# A helical minibinder against an Arthrobacter DUF4262 protein

The starting design was a 66-residue minibinder that laid its first helix across a DUF4262 domain-containing protein from Arthrobacter, with its second helix supporting the contact. All structures and mutation effects described here were predicted by computer, not measured.

Target sequence: MCDICNGMSVRQLKEKIRMNIARHGWHATLVENGPDTPAFGYTIGLTEQRQAEILVTGRSAGEMYRMLAELAHMILAHGDRLLATVSVKVGGRRVYLAPVEEPHDVLLYAAKLYGHRLRAVQAVWADDSGHLPWQQEIPDVLTQPLYGTPPGLTPLQE

Starting binder: MSELRLEHALMALDLLAEAVERGDPAEAVFYYEKYKRWYGGINLKARLYGREVSVDEAYRIFLASQ

The predicted pose of the binder on its target:
């Protein structure tokens, strides 16, 4: 059952977010596919550790949550810096950290909390061969919509 | 899982209500359009000027203030 359907208010939602950040260092916001929007999810809280928030797109809620949790754990438990334009390994799969050009357009509540401090990277899954969506012969950017420009290291030149 | 769209929709509605209260027309339009595009079928209420309002009620109040 949904907490909001059971009477959760805006104040209770804000408190839930605050408590997750205080207790765990981060809160996951997940949005399933809609008619006019792809699925996406993002972290709220990593900015307090002077890190970028993490955005993911185009996967199931469970898949997106697990990716956000793994990356947040790397930051919070190990002190890793997850920099834009770097790849990391998550569960044996290459994940590229793309810069998010306009984080305020997508990470609405992180933008409210952090204002000008907000930075974000998008975690982009590579395929089984290690190729990012824009590196394939037939680019597959529709399955992982990007909220920024692909890097200049993109190998596809036509 | 089904709660996920509702949570972000509520966030967007709260942001709209706050923009209306502070008289920020660019933000009010931005959050209204975002809500209608992404969450238009979701009927939620948030507090605005001491009463509970829907997204359309909040936007009507905004338009009346222009």
């Amino acid at each position: 059952m949904c907490d909001i359907c059971n009477g959760m208010s805006v104040r209770q939602l804000k408190e839930k977010i605050r408590m997750n950040i205080a207790r765990h260092g981060w809160h996951a916001t997940l949005v399933e596919n809609g008619p006019d929007t792809p699925a996406f999810g993002y972290t709220i809280g990593l900015t307090e550790q002077r890190q970028a928030e993490i955005l993911v797109t185009g996967r199931s809620a469970g898949e997106m949550y697990r990716m956000l949790a793994e990356l947040a754990h790397m930051i919070l438990a190990h002190g890793d810096r997850l920099l834009a334009t770097v790849s990391v390994k998550v569960g044996g799969r290459r994940v590229y950290l793309a810069p998010v050009e306009e984080p305020h357009d997508v990470l609405l509540y992180a933008a409210k909390l952090y204002g000008h401090r907000l930075r974000a990277v998008q975690a982009v899954w590579a395929d089984d061969s290690g190729h990012l969506p824009w590196q394939q012969e037939i680019p597959d950017v529709l399955t992982q919509p990007l909220y920024g420009t692909p890097p200049g290291l993109t190998p596809l030149q036509e | 899982m089904s709660e996920l769209r509702l949570e972000h929709a509520l966030m967007a509605l709260d942001l709209l209500a706050e923009a209306v209260e502070r008289g920020d027309p660019a933000e009010a339009v931005f959050y209204y359009e975002k809500y209608k595009r992404w969450y238009g079928g979701i009927n939620l209420k948030a507090r605005l000027y001491g009463r509970e309002v829907s997204v359309d009620e909040a936007y009507r109040i905004f338009l009346a203030s222009q």

Early in helix 1, binder L4 rested against target L30 and E32, and binder H8 hydrogen-bonded to target Y42. Further along, binder L10, M11 and L15 covered a largely hydrophobic surface, flanked by salt bridges to target lysines. From helix 2, binder F30 and W38 reached target L108 and F40, respectively.

## The binding face of helix 1

L15->W was predicted to render the binder far less potent at binding than the starting design, the first incumbent (the best design so far). The leucine had nestled among target L108, Y109 and K112, and the variant could not be reliably placed. Tryptophan was probably too bulky there.

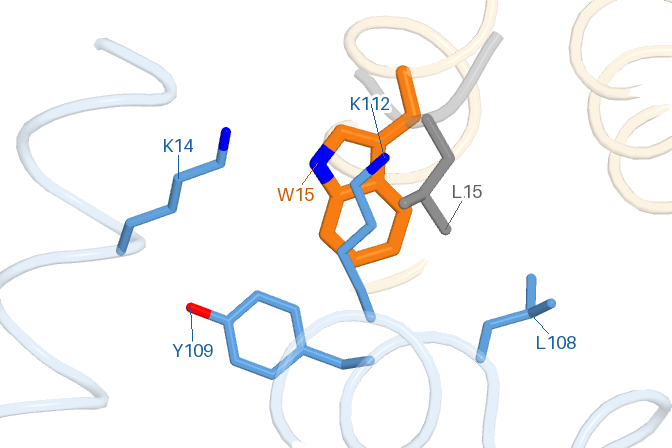
L15->W beside target K14, L108, Y109 and K112, with the old side chain gray, the new one orange and target residues blue. Here and below, any dashes link polar atoms that lie close in one sampled model; some don't hold up in repeat predictions, and the text doesn't count them.

The D14->E, Y49->N mutant was expected to bind far less avidly than the incumbent. Binder D14 had touched target V10, paired with target K14 and hydrogen-bonded to target Y109, while binder Y49 lay in a loop without lasting contact. No dependable complex emerged, and neither mutation could be blamed individually.

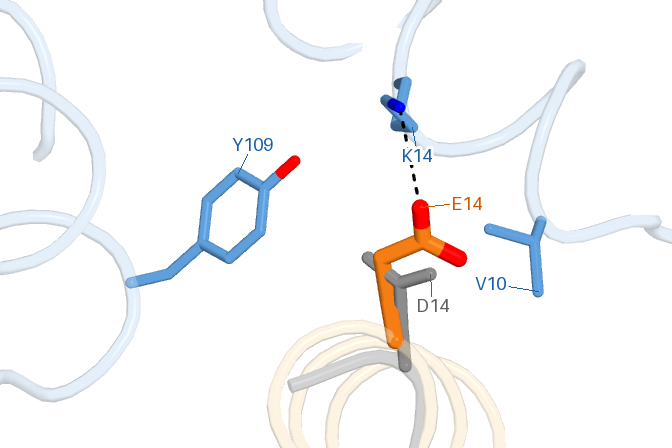
D14->E near target V10, K14 and Y109.

With S2->Y and A12->Y, predicted affinity decreased. Binder Y2 lost the serine's faint contact with target E32, while binder Y12 pressed against target L108, which the alanine had only grazed. The binder shifted, perhaps to accommodate that ring. Its W38 gained target G34 and P35, but its H8 lost target F40 and the hydrogen bond to target Y42.

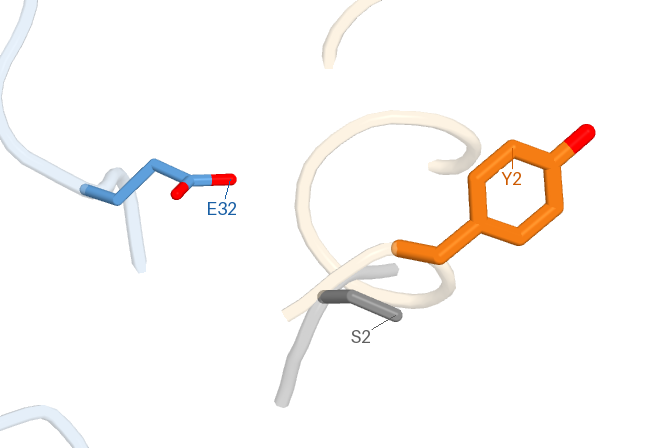
S2->Y near target E32.

For E3->R with L4->K, computed binding was far lower. Binder E3 had touched target C2 and hydrogen-bonded to the backbone of target D3, and binder L4 had covered target L30. Positive charges might seem suited to target D3 and E32, yet no convincing fit appeared, possibly because the leucine's nonpolar contact mattered more.

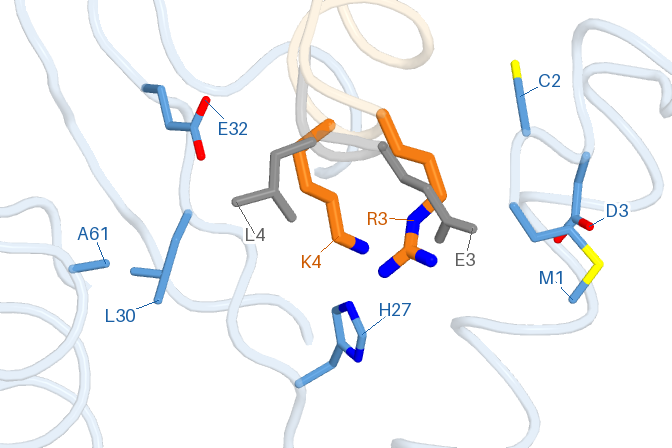
E3->R and L4->K near target C2, D3, L30 and E32.

L4->K and L10->F on the binder sent modelled binding sharply down against the incumbent. Binder L10 had lain against target V10 and L13, and the variant's placement was uncertain. Phenylalanine may have crowded that patch, but replacing binder L4 beside target L30 could have been enough.

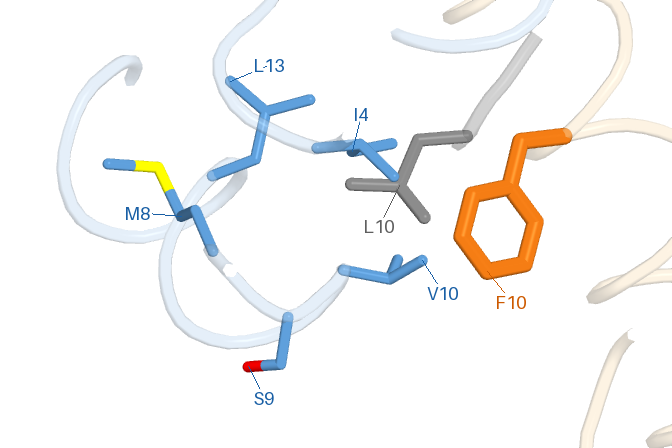
L10->F near target I4, V10 and L13.

Following R5->P, E7->Y and F30->M, the target was predicted to be bound far worse than by the incumbent. Binder R5 had touched target E32, binder E7 had paired with target K16, and binder F30 had met target L108. Proline can disrupt a helix and tyrosine removed a charge, but without a trustworthy structure the causes stayed entangled.

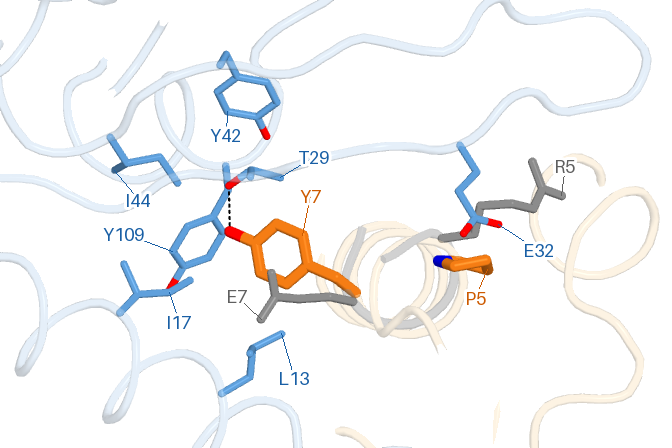
E7->Y and R5->P with target L13, I17, E32 and Y42.

M11->E with A12->S was expected to leave the binder far less potent at binding than the incumbent. Binder M11 had sat among target L13, I17, T29 and Y109, whereas binder A12 only brushed target L108. The variant found no clear position, plausibly because burying a carboxylate is costly, though serine could also have weakened the helix.

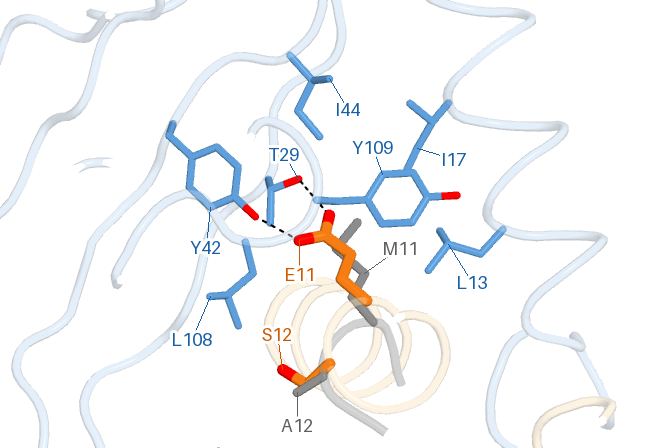
M11->E and A12->S among target L13, I17, T29, L108 and Y109.

The L10->M, L15->Y mutant was modelled as binding far less avidly than the incumbent. The leucines had covered the target's V10 and Y109 neighbourhoods, and their replacements' contacts could not be established. Another aromatic at binder position 15 again suggested limited room, although the methionine's share was unknown.

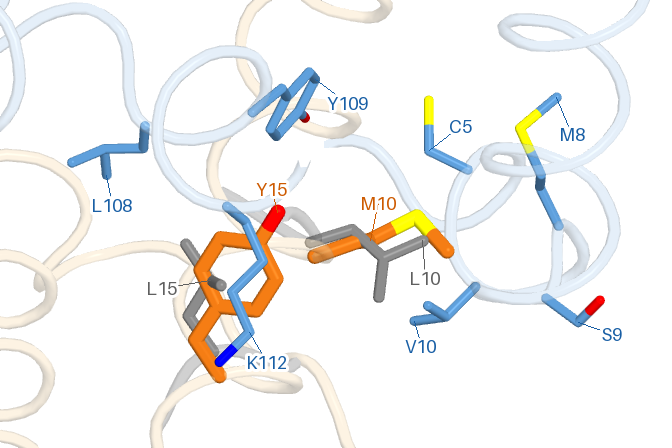
L10->M and L15->Y with target V10, L108, Y109 and K112.

## The ends of helix 1 and the adjoining helix

With E3->L, predicted affinity stayed about the same, and the starting design remained the incumbent. Leucine touched target C2 and C5, giving up both the backbone hydrogen bond and the charge repulsion with target D3. These changes may have roughly cancelled.

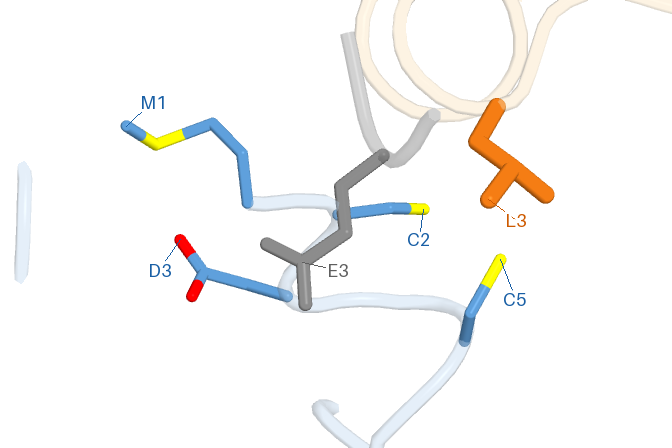
E3->L near target C2, D3 and C5.

For L4->E with L6->E, computed binding was far lower. Binder L4 had contacted target L30 and E32, and binder L6 target C2 and I4. The complex became poorly defined, perhaps because both mutations put acids on nonpolar surfaces close to the target's own negative charges.

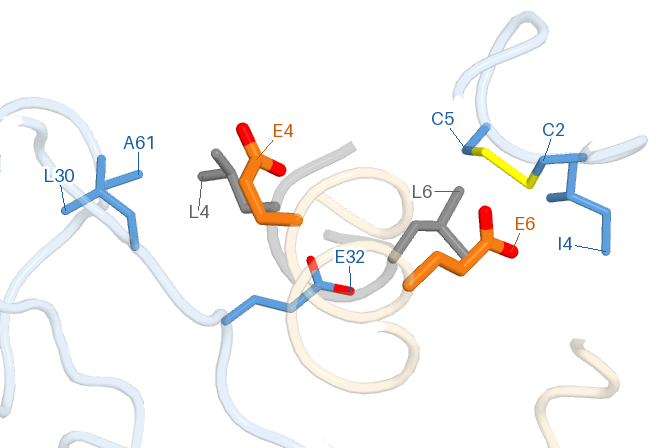
L4->E and L6->E near target C2, I4, L30 and E32.

E18->W and F30->Y on the binder brought predicted binding steeply down. Binder E18 had formed salt bridges with target K14 and K112, which tryptophan could not replace, and tyrosine added a hydroxyl to the ring beside target L108. Either might explain why no reliable arrangement was found.

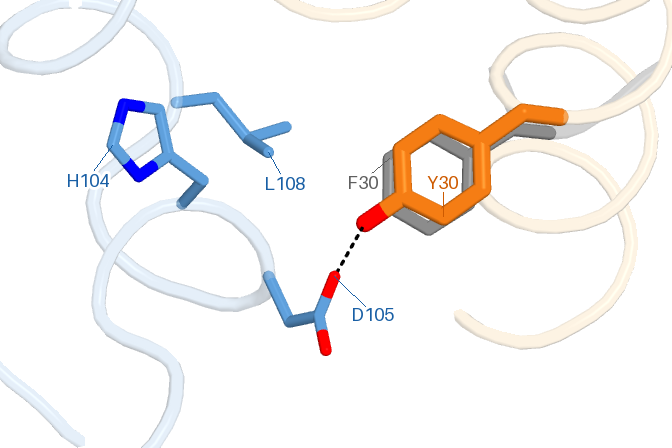
F30->Y near target H104, D105 and L108.

Following E3->P and D14->E, the target was predicted to be bound far better, and this variant became the incumbent. Binder P3 kept target C2 while shedding the hydrogen bond and repulsion with target D3. Binder L4 gained target C2 and a backbone hydrogen bond to target E32. Binder E14 kept target V10 but lost the aspartate's polar links, and binder E7 lost its salt bridge.

Proline often suits a helix's first turn and may have settled this end. However, D14->E had also appeared in a much poorer variant, and neither mutation was tested alone, so the gain belonged to the pair.

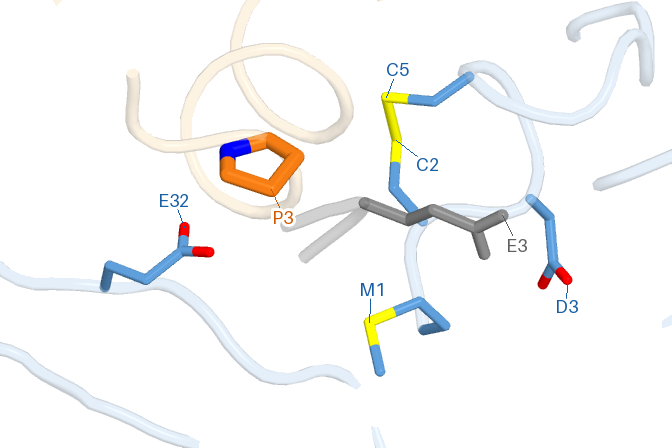
E3->P near target C2, D3 and E32.

Y31->F was predicted to render the binder more potent at binding than the incumbent, and was carried forward. The tyrosine in helix 2 had only skimmed target K112, whereas phenylalanine lay against it, perhaps because losing the hydroxyl suited the lysine's hydrocarbon stem. Binder K34 traded a hydrogen bond to the backbone of target D105 for a salt bridge with that residue, and binder W38 bonded to the backbone instead.

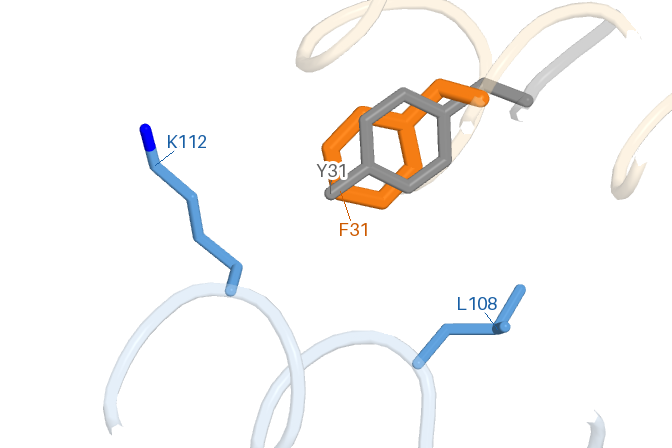
Y31->F beside target L108 and K112.

The P3->E, L4->R mutant was expected to bind far less avidly than the incumbent. It removed the proline beside target C2 and the leucine now surrounded by target M1, C2, L30 and E32. No credible placement remained, consistent with earlier charged replacements of binder L4, though the reversion may have contributed.

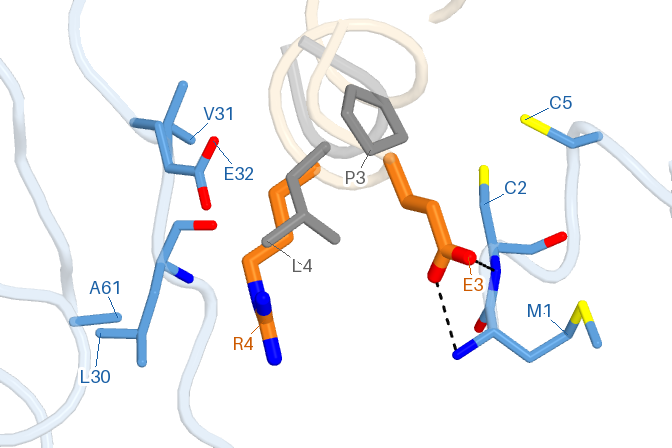
L4->R and P3->E near target M1, C2, L30 and E32.

With L4->H alone, predicted affinity decreased greatly. The binder could no longer be positioned with confidence, and this time the leucine's loss was isolated. A flat, polar ring presumably fitted poorly among target M1, C2 and L30.

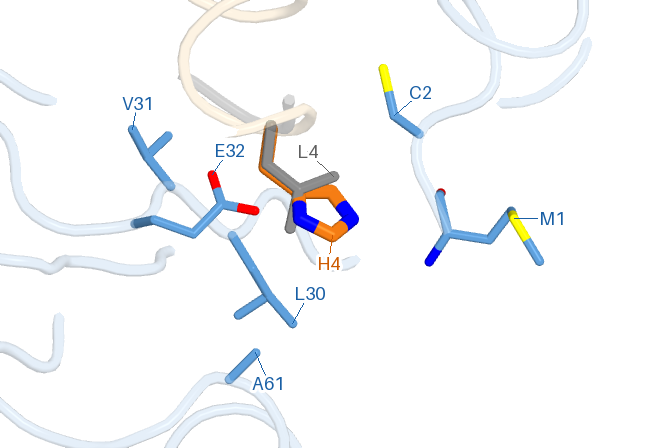
L4->H among target M1, C2, L30 and E32.

## The periphery and the patch around target L108 and Y109

For N43->P, computed binding was steady, and the incumbent stayed. Neither residue at this binder loop position made persistent contact with the target, which probably explained the indifference.

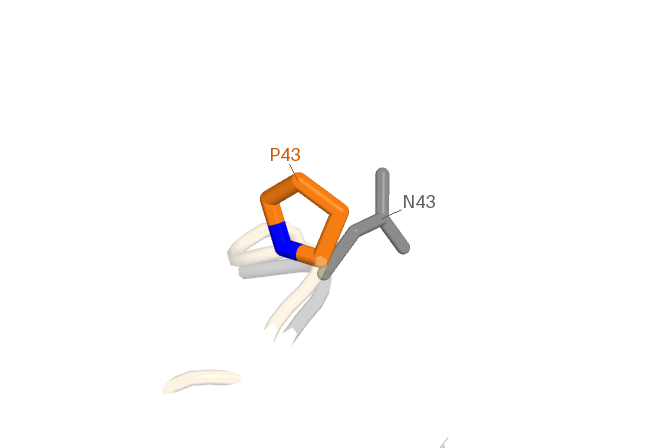
N43->P, with no target residue close enough to draw.

R22->E, K34->G and V55->A on the binder moved predicted binding up, giving a new incumbent. Binder R22 had sat near the like-charged target K112, while the glutamate made no lasting contact. Binder G34 gave up the salt bridge to target D105 and scarcely reached target L108, and binder position 55 in helix 3 stayed off the interface.

Elsewhere, binder M11 gained target I17, while binder H8 gained target T29 but lost target F40, Y42 and L108. Relief of repulsion may have helped, but these mixed changes did not single out a cause.

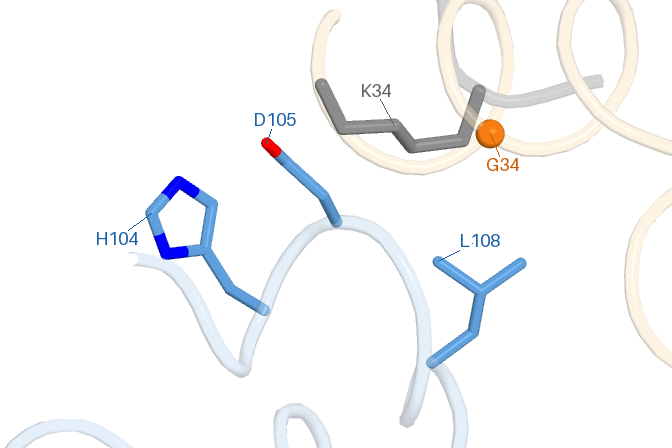
K34->G near target H104, D105 and L108.

Following L15->K, the target was predicted to be bound far worse than by the incumbent. The leucine had by then rested against target K14 and Y109, and the variant had no well-supported binding position. Lysine likely sacrificed hydrophobic contact while bringing positive charge near target K14 and K112.

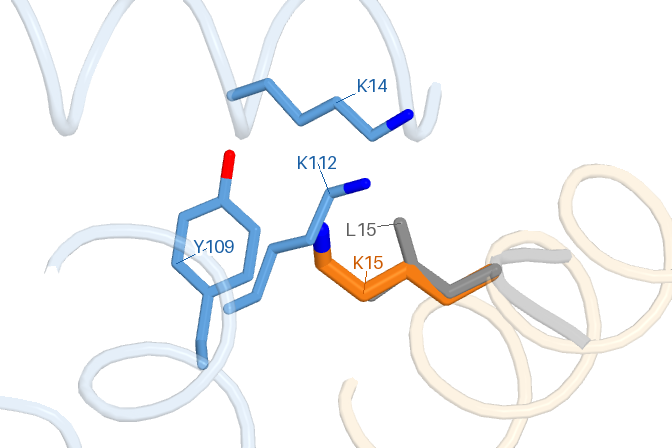
L15->K laid onto the earlier design's pose, with target K14, Y109 and K112.

## The whole interface

The best design carried E3->P, D14->E, R22->E, Y31->F, K34->G and V55->A. It was predicted to bind far better than the start, with a confidently modelled interface.

Final binder: MSPLRLEHALMALELLAEAVEEGDPAEAVFFYEGYKRWYGGINLKARLYGREVSADEAYRIFLASQ

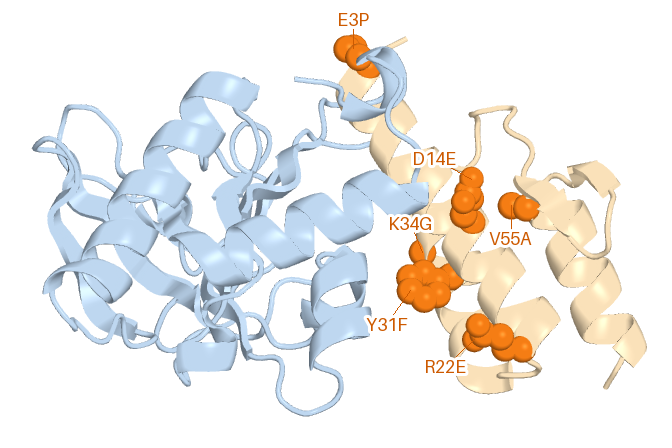
The final complex, with the target pale blue, the binder pale orange and side chains that differ from the start as orange spheres.

The predictions favored a hydrophobic stripe along binder helix 1, most clearly leucine at position 4, against target C2 and L30, and at position 15, against target K14 and Y109. Binder L10 and M11 covered the surface around target V10 and L13, though they were only mutated in combinations. The models also favored binder P3 together with E14, and retained the acidic binder E18 opposite target K14.

On helix 2, they preferred phenylalanine to tyrosine at binder position 31. Binder F30 and W38 supplied further aromatic contact, while binder E27 and R37 paired with target K112 and D105, respectively, although none of these was tested alone.

The predictions argued against polar or charged residues at binder position 4, bulky aromatics or lysine at 15, and, more tentatively, an acid at 11 or a positive charge at 22.